# Nanobody substitutions against endoribonuclease YbeY

The target is endoribonuclease YbeY from the Patescibacteria group: MINVLNSTKIKNPIANKKLQEIKDAILGKRYELSVVLVDNKTSKKLNIENRKKDKPANVLSFPLDEKAGEIFLDLETKKESEEFEMSYKKYLTFLFIHGCLHLKGYDHGAEMEKLEDKFIKKFFN

The starting nanobody, numbered sequentially along its chain: QLQLVESGGGLVQAGGSMRLSCAASRNIGGYLMGWHRQAPGKQRELVAKIYGTSTTYADSVKGRFTISRDNTKNTVYLQMNSLKVEDTAVYYCAARYPGWEDDYWGQGTQVTVSS

Nothing here is measured in a lab; the structures and the outcomes are all computed predictions.

Design 1. In the binder's CDR3, Tyr97 touches target Phe94 and Glu113, while Pro98 rests against target Phe84, Met86 and Phe94. What does Y97L+P98L do?

Result: It is a poorer predicted binder, and the starting nanobody remains the parent sequence. Leu98 adds target Tyr91, but Leu97 loses Phe94 and a hydrogen bond to the Glu113 backbone. Either the missing aromatic ring or the loss of proline's rigidity could be responsible.

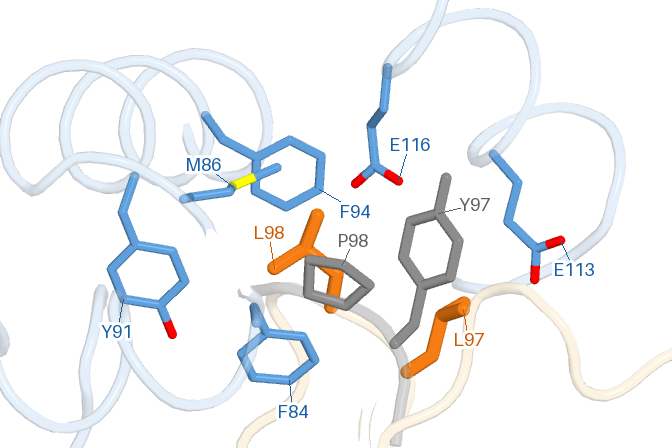
Y97L+P98L near target Phe84, Phe94 and Glu113, with old side chains gray, new ones orange and target residues blue. Each close-up shows one of several predicted models, with close polar atoms joined by dashes; only those that persist from model to model count as bonds in the text.

Design 2. Thr53 in CDR2 only grazes target Glu85. Glu101 in CDR3 forms salt bridges with target Arg51 and Lys53 and hydrogen bonds with Asn47 and Lys55. How does T53N+E101L fare?

Result: Predicted binding is about the same, and neither substitution is kept. Asn53 stays at the margin, while Leu101 trades the polar links for contact with target Ala57 and Asn58. Those salt bridges may therefore bring little net benefit.

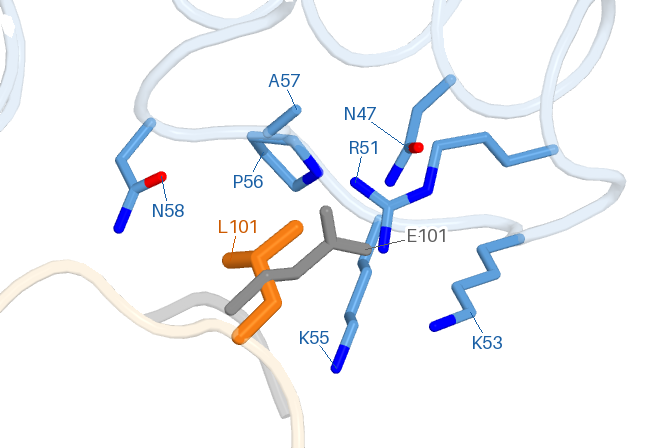
E101L beside target Asn47, Arg51, Lys53, Ala57 and Asn58.

Design 3. Next to the salt-bridged Glu101, the binder's Trp100 lies against target His108 and hydrogen-bonds to it. What follows from W100E+E101Q?

Result: The pair makes a better predicted binder, which becomes the parent sequence. Glu100 still touches target His108 and now hydrogen-bonds to His98. Gln101 gives up the salt bridges, keeps the bonds to target Asn47 and Lys55, and reaches Ala57. A carboxylate plausibly suits the histidines, though this design cannot separate the two substitutions.

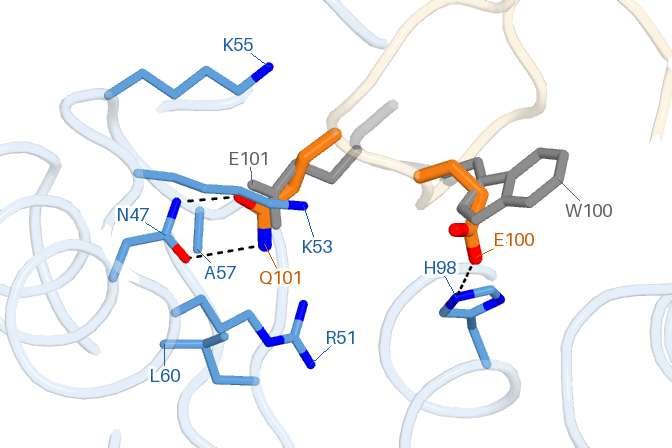
W100E+E101Q with target Asn47, Arg51, Lys55, Ala57 and His98.

Design 4. The binder's Tyr97 now contacts target Phe94, His108 and Glu113 and hydrogen-bonds to Glu116. What is the effect of Y97K?

Result: Lysine gives a poorer predicted binder, so tyrosine stays. Lys97 forms a salt bridge with target Glu116 but leaves Phe94 and His108, and binder Glu100 loses its hold on target His98. The new charge pair apparently cannot replace the packing of a broad ring.

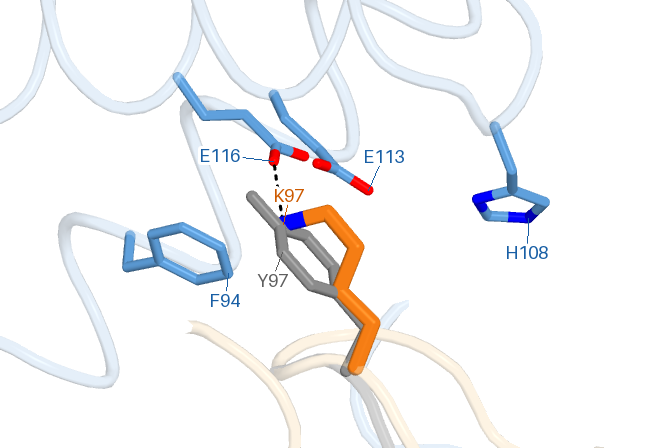
Y97K among target Phe94, His108, Glu113 and Glu116.

Design 5. Ser54 in CDR2 hydrogen-bonds to target Glu85 through both its side chain and its backbone. What happens with S54K?

Result: The design is neither a better nor a poorer predicted binder and is set aside. Lys54 touches target Glu85 without hydrogen bonds or a salt bridge, suggesting that little depends on serine's bonds here.

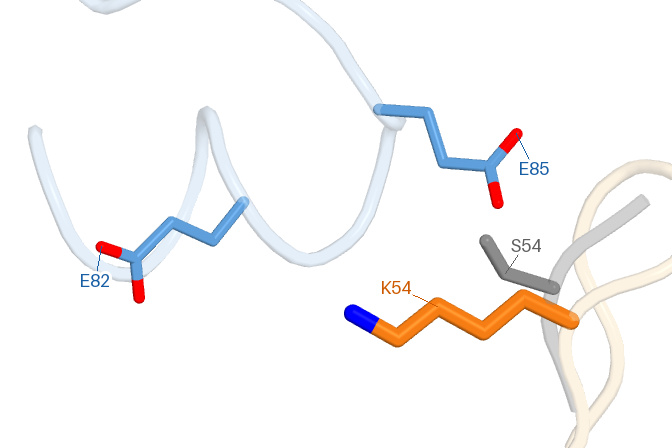
S54K near target Glu82 and Glu85.

Design 6. Leu32 in CDR1 sits against target Glu83 and Phe84, and Lys49 in CDR2 forms a salt bridge with that same Glu83. How does L32F+K49H compare with the parent sequence?

Result: It is a poorer predicted binder and is dropped. Phe32 keeps leucine's neighbours, but His49 has no lasting contact with the target. The lost salt bridge is a plausible cause, as is crowding by the larger ring at position 32.

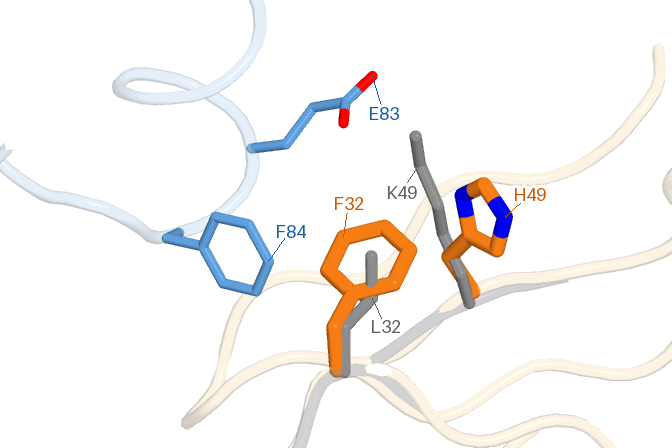
L32F+K49H facing target Glu83 and Phe84.

Design 7. Tyr31 in CDR1 lies against target His108 and Glu113, with a hydrogen bond to the latter. What comes of removing its hydroxyl with Y31F?

Result: A better predicted binder emerges, and Y31F is carried forward. Phe31 keeps both neighbours without the hydrogen bond, and binder Tyr97 gains contact with target His98, although a few contacts elsewhere lapse. The ring seems to be the useful part, and it may settle more freely without a hydroxyl to satisfy.

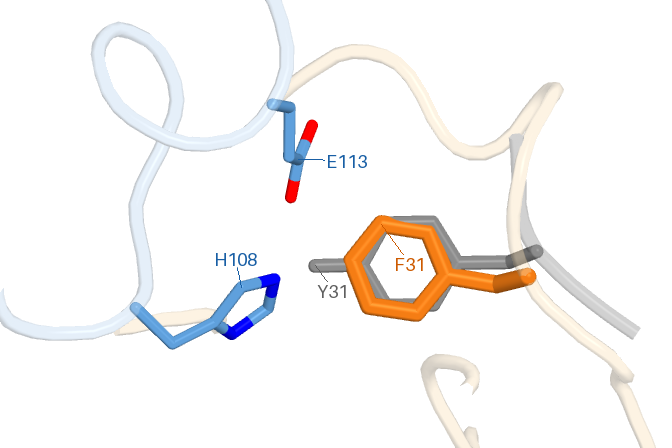
Y31F against target His108 and Glu113.

Design 8. The binder's Glu100 hydrogen-bonds to target His98 and His102, and its Gln101 to target Asn47, Lys55 and Asn58. What does E100D+Q101E change?

Result: This is a poorer predicted binder, leaving the parent sequence as it was. Asp100 bonds to target His108 instead of His98 and His102, perhaps because it is too short to reach them. Glu101 recovers the salt bridges to target Arg51 and Lys53 but loses Ala57 and Asn58. Either substitution could carry the cost.

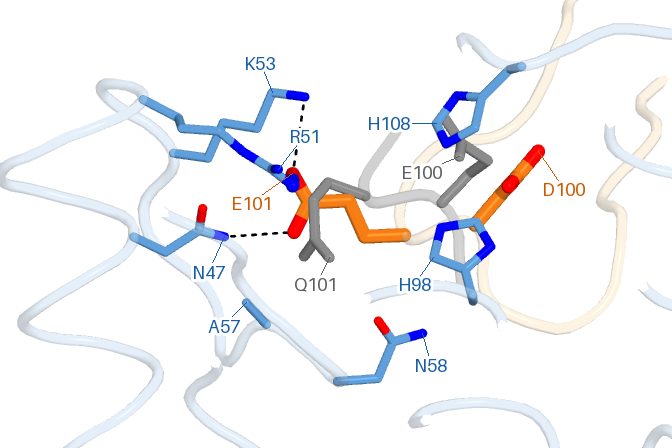
E100D+Q101E with target Arg51, Lys53, Asn58, His98 and His108.

Design 9. In CDR2, Tyr51 covers target Glu83, Phe84 and Glu85, and Ser54 hydrogen-bonds to target Glu85. Where does Y51F+S54N lead?

Result: It leads to a better predicted binder, and both substitutions enter the parent sequence. Phe51 retains target Phe84 and Glu85, while Asn54 bonds to Glu85 as serine did. The contacts offer no clear explanation, though a less polar ring may suit the surface around target Phe84.

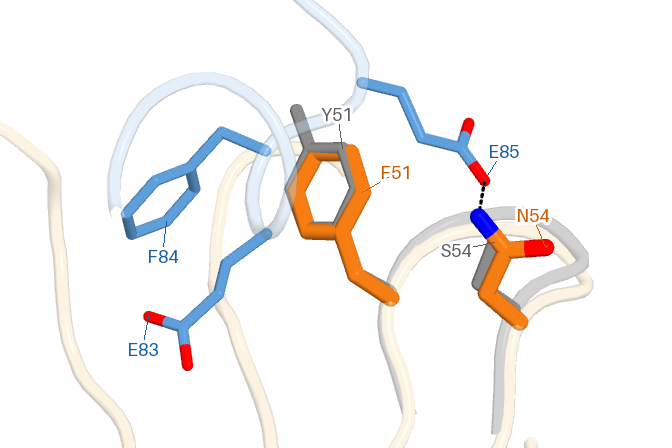
Y51F+S54N alongside target Glu83, Phe84 and Glu85.

Design 10. The binder's Phe51 rests on target Phe84 and Glu85. How does F51L perform?

Result: Leucine makes a far poorer predicted binder, so Phe51 is retained. Leu51 touches the same target residues, so the list of partners does not explain the drop. A flat aromatic face probably fits target Phe84 more closely than a branched side chain does.

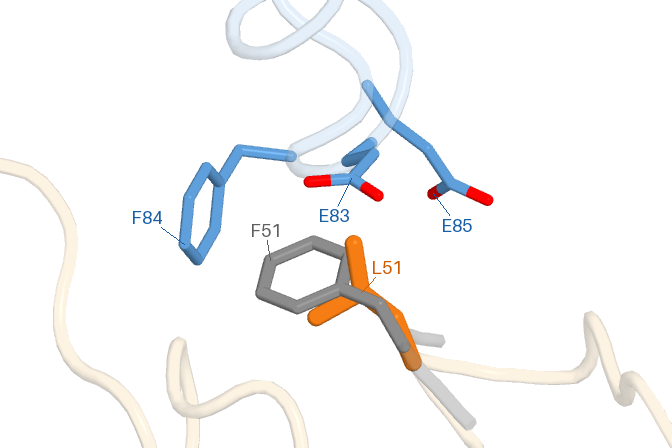
F51L next to target Glu83, Phe84 and Glu85.

Design 11. In CDR1, Leu32 now contacts only target Phe84. What happens when L32I replaces it with its isomer?

Result: The design is a better predicted binder and takes over as the parent sequence. Ile32 touches target Glu83 as well as Phe84. Since size and hydrophobicity hardly change, the gain likely comes from shape, with the branch now nearer the backbone.

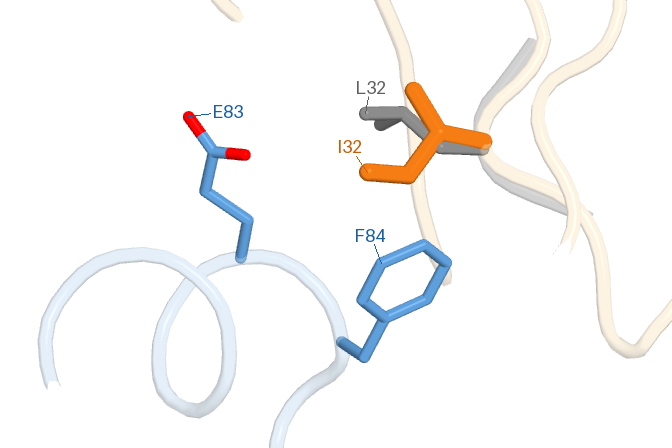
L32I beside target Glu83 and Phe84.

Design 12. The binder's Asn54 now makes only glancing contact with target Glu85. What does the reversion N54S do?

Result: It is a comparable predicted binder, and the parent sequence keeps Asn54. Ser54 is just as marginal to the interface. This indifference suggests that Y51F supplied most of the gain in design 9.

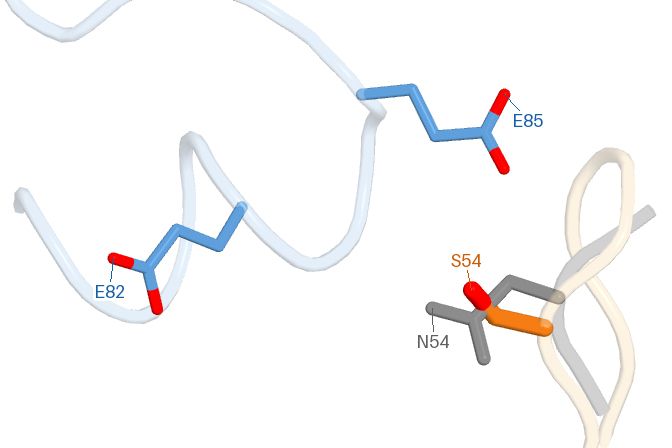
N54S with target Glu82 and Glu85.

Design 13. Ile32 in CDR1 nestles against target Glu83 and Phe84. What is the outcome of I32W?

Result: Tryptophan yields a poorer predicted binder and is not adopted. Trp32 has the same target partners, so the reason is uncertain. The space may be too tight for a large ring, which would also fit the Phe32 result in design 6.

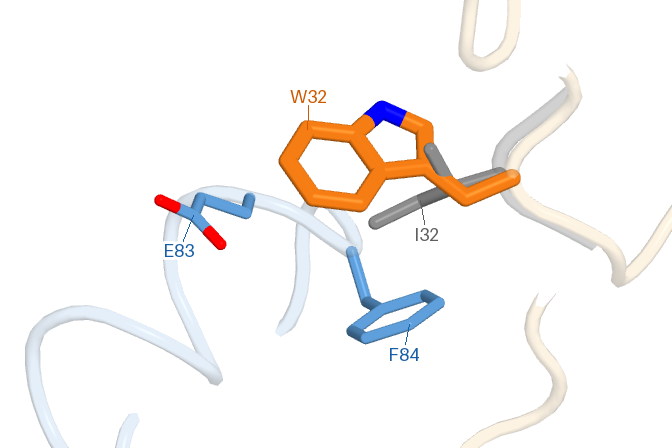
I32W against target Glu83 and Phe84.

Design 14. Pro98 in CDR3 sits among the target's aromatic Phe84, Tyr91 and Phe94. How does P98I turn out?

Result: It is a much poorer predicted binder, and proline stays. Ile98 meets the same rings, but backbone hydrogen bonds from binder Gly99 to target His98 and from binder Gln1 to target His108 disappear. New CDR2 bonds to target Glu85 do not compensate. Proline probably holds the loop in a shape that positions its neighbours.

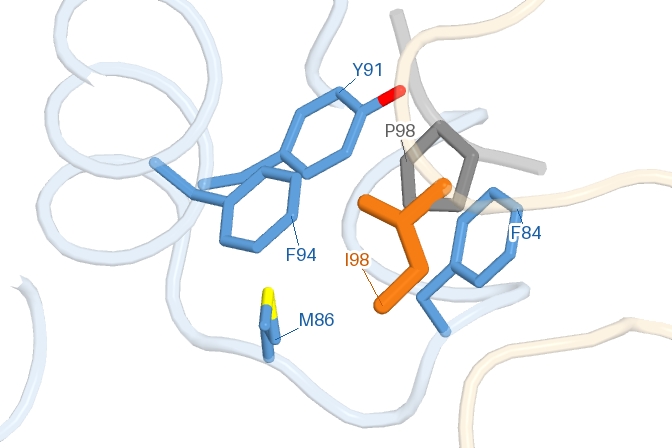
P98I among target Phe84, Met86, Tyr91 and Phe94.

Design 15. The binder's Glu100 hydrogen-bonds to target His98 and His102 and touches His108. What happens when E100W restores the starting residue?

Result: The reversion is a poorer predicted binder and is discarded. Trp100 engages only target His108, and binder Gln1 and Phe31 lose their contacts with that residue. This single substitution shows that the predictions prefer glutamate in its own right, likely because it links target His98 and His102.

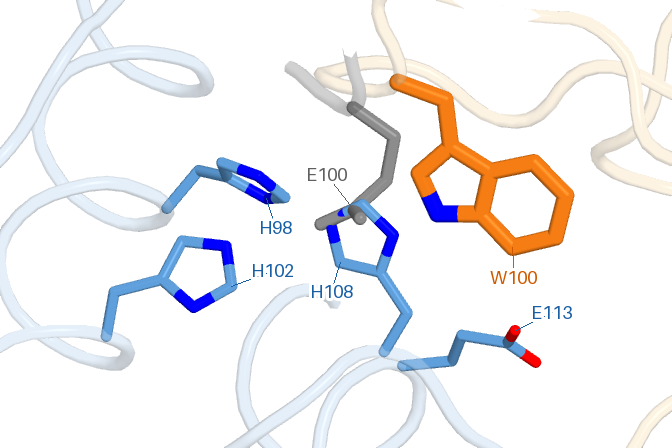
E100W near target His98, His102 and His108.

Design 16. The binder's Pro98 lies against target Phe84, Tyr91 and Phe94. What does a small polar residue do there, in P98S?

Result: Serine produces a far poorer predicted binder, so the parent sequence stands. Ser98 loses target Tyr91, and binder Gln101 slips away from target Arg51 and Asn58. With both a larger hydrophobic residue and a small polar one faring badly, proline's backbone constraint looks important.

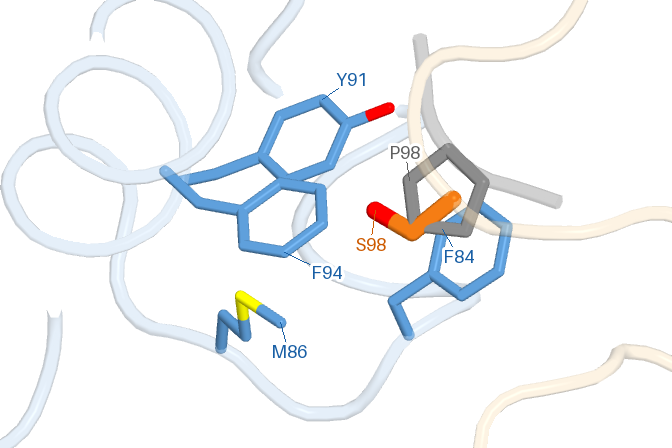
P98S surrounded by target Phe84, Met86, Tyr91 and Phe94.

Design 17. Beside the histidine-bound Glu100, the binder's Gln101 hydrogen-bonds with target Asn47, Lys55, Asn58 and Val59 and touches Arg51, Ala57 and Leu60. What follows from E100Y+Q101E?

Result: The pair gives a much poorer predicted binder and is not kept. Tyr100 touches target His98 and His108 and bonds to the Gly109 backbone, but the hydrogen bonds to His98 and His102 are gone. Glu101 exchanges the target stretch from Ala57 to Leu60 for salt bridges with Arg51 and Lys53. Both losses may contribute.

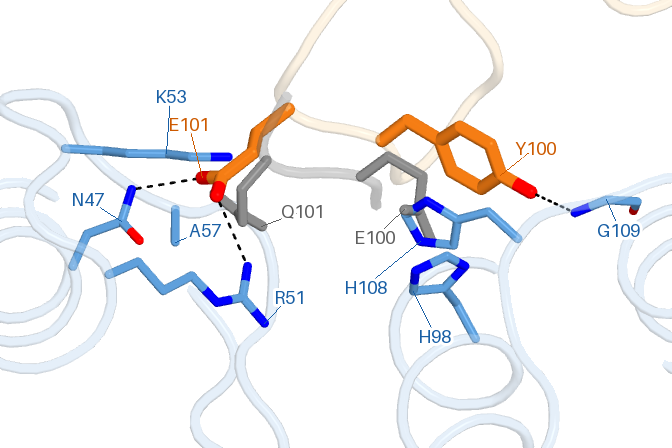
E100Y+Q101E with target Arg51, Lys53, His98, His108 and Gly109.

Design 18. The binder's Pro98 occupies the target's aromatic patch, while its Gln101 reaches target Asn47, Arg51, Lys55 and Ala57 to Leu60. How does P98I+Q101D fare?

Result: It is a far poorer predicted binder and is rejected. Ile98 keeps the aromatic contacts, while Asp101 pairs with target Arg51 and Lys53 and leaves Ala57 to Leu60. P98I alone already causes a large drop, so the share due to aspartate is unclear.

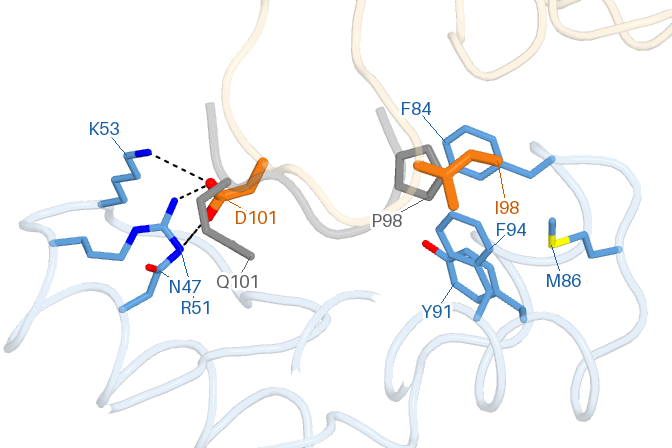
P98I+Q101D near target Arg51, Lys53, Phe84, Tyr91 and Phe94.

The best overall is design 11, which carries Y31F+L32I+Y51F+S54N+W100E+E101Q. It is a far better predicted binder than the starting nanobody, and its interface is modelled with confidence.

Its sequence: QLQLVESGGGLVQAGGSMRLSCAASRNIGGFIMGWHRQAPGKQRELVAKIFGTNTTYADSVKGRFTISRDNTKNTVYLQMNSLKVEDTAVYYCAARYPGEQDDYWGQGTQVTVSS

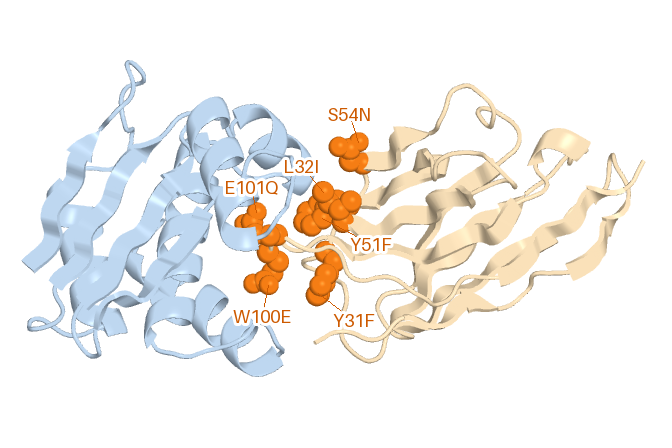
The final complex, with the target pale blue, the binder pale orange and the side chains that differ from the start as orange spheres.

Against this target, the predictions favor an interface carried by binder positions 97 to 101 of CDR3. Tyrosine at 97 spans target Phe94, His98, His108, Glu113 and Glu116. Proline at 98 meets target Phe84, Tyr91 and Phe94 and probably sets the loop's shape. Glutamate at 100 reaches target His98 and His102. Neutral glutamine at 101 fits between target Asn47 and the Ala57 to Leu60 stretch, although its benefit is never tested alone.

Around that loop, the predictions favor well-fitted hydrophobic side chains on the binder: phenylalanine at 31 against target His108 and Glu113, and isoleucine at 32 and phenylalanine at 51 against target Phe84. Binder Lys49 appears worth keeping for its salt bridge to target Glu83, while position 54 tolerates serine, asparagine or lysine.

The predictions argue most strongly against replacing binder Pro98 or reducing Phe51 to leucine. They also disfavor removing the ring at 97, placing a bulky ring at 32, and giving up glutamate at 100. Extra salt bridges are no reliable route to stronger predicted binding here, since every design that adds them at 97 or 101 sacrifices other contacts and is a poorer predicted binder.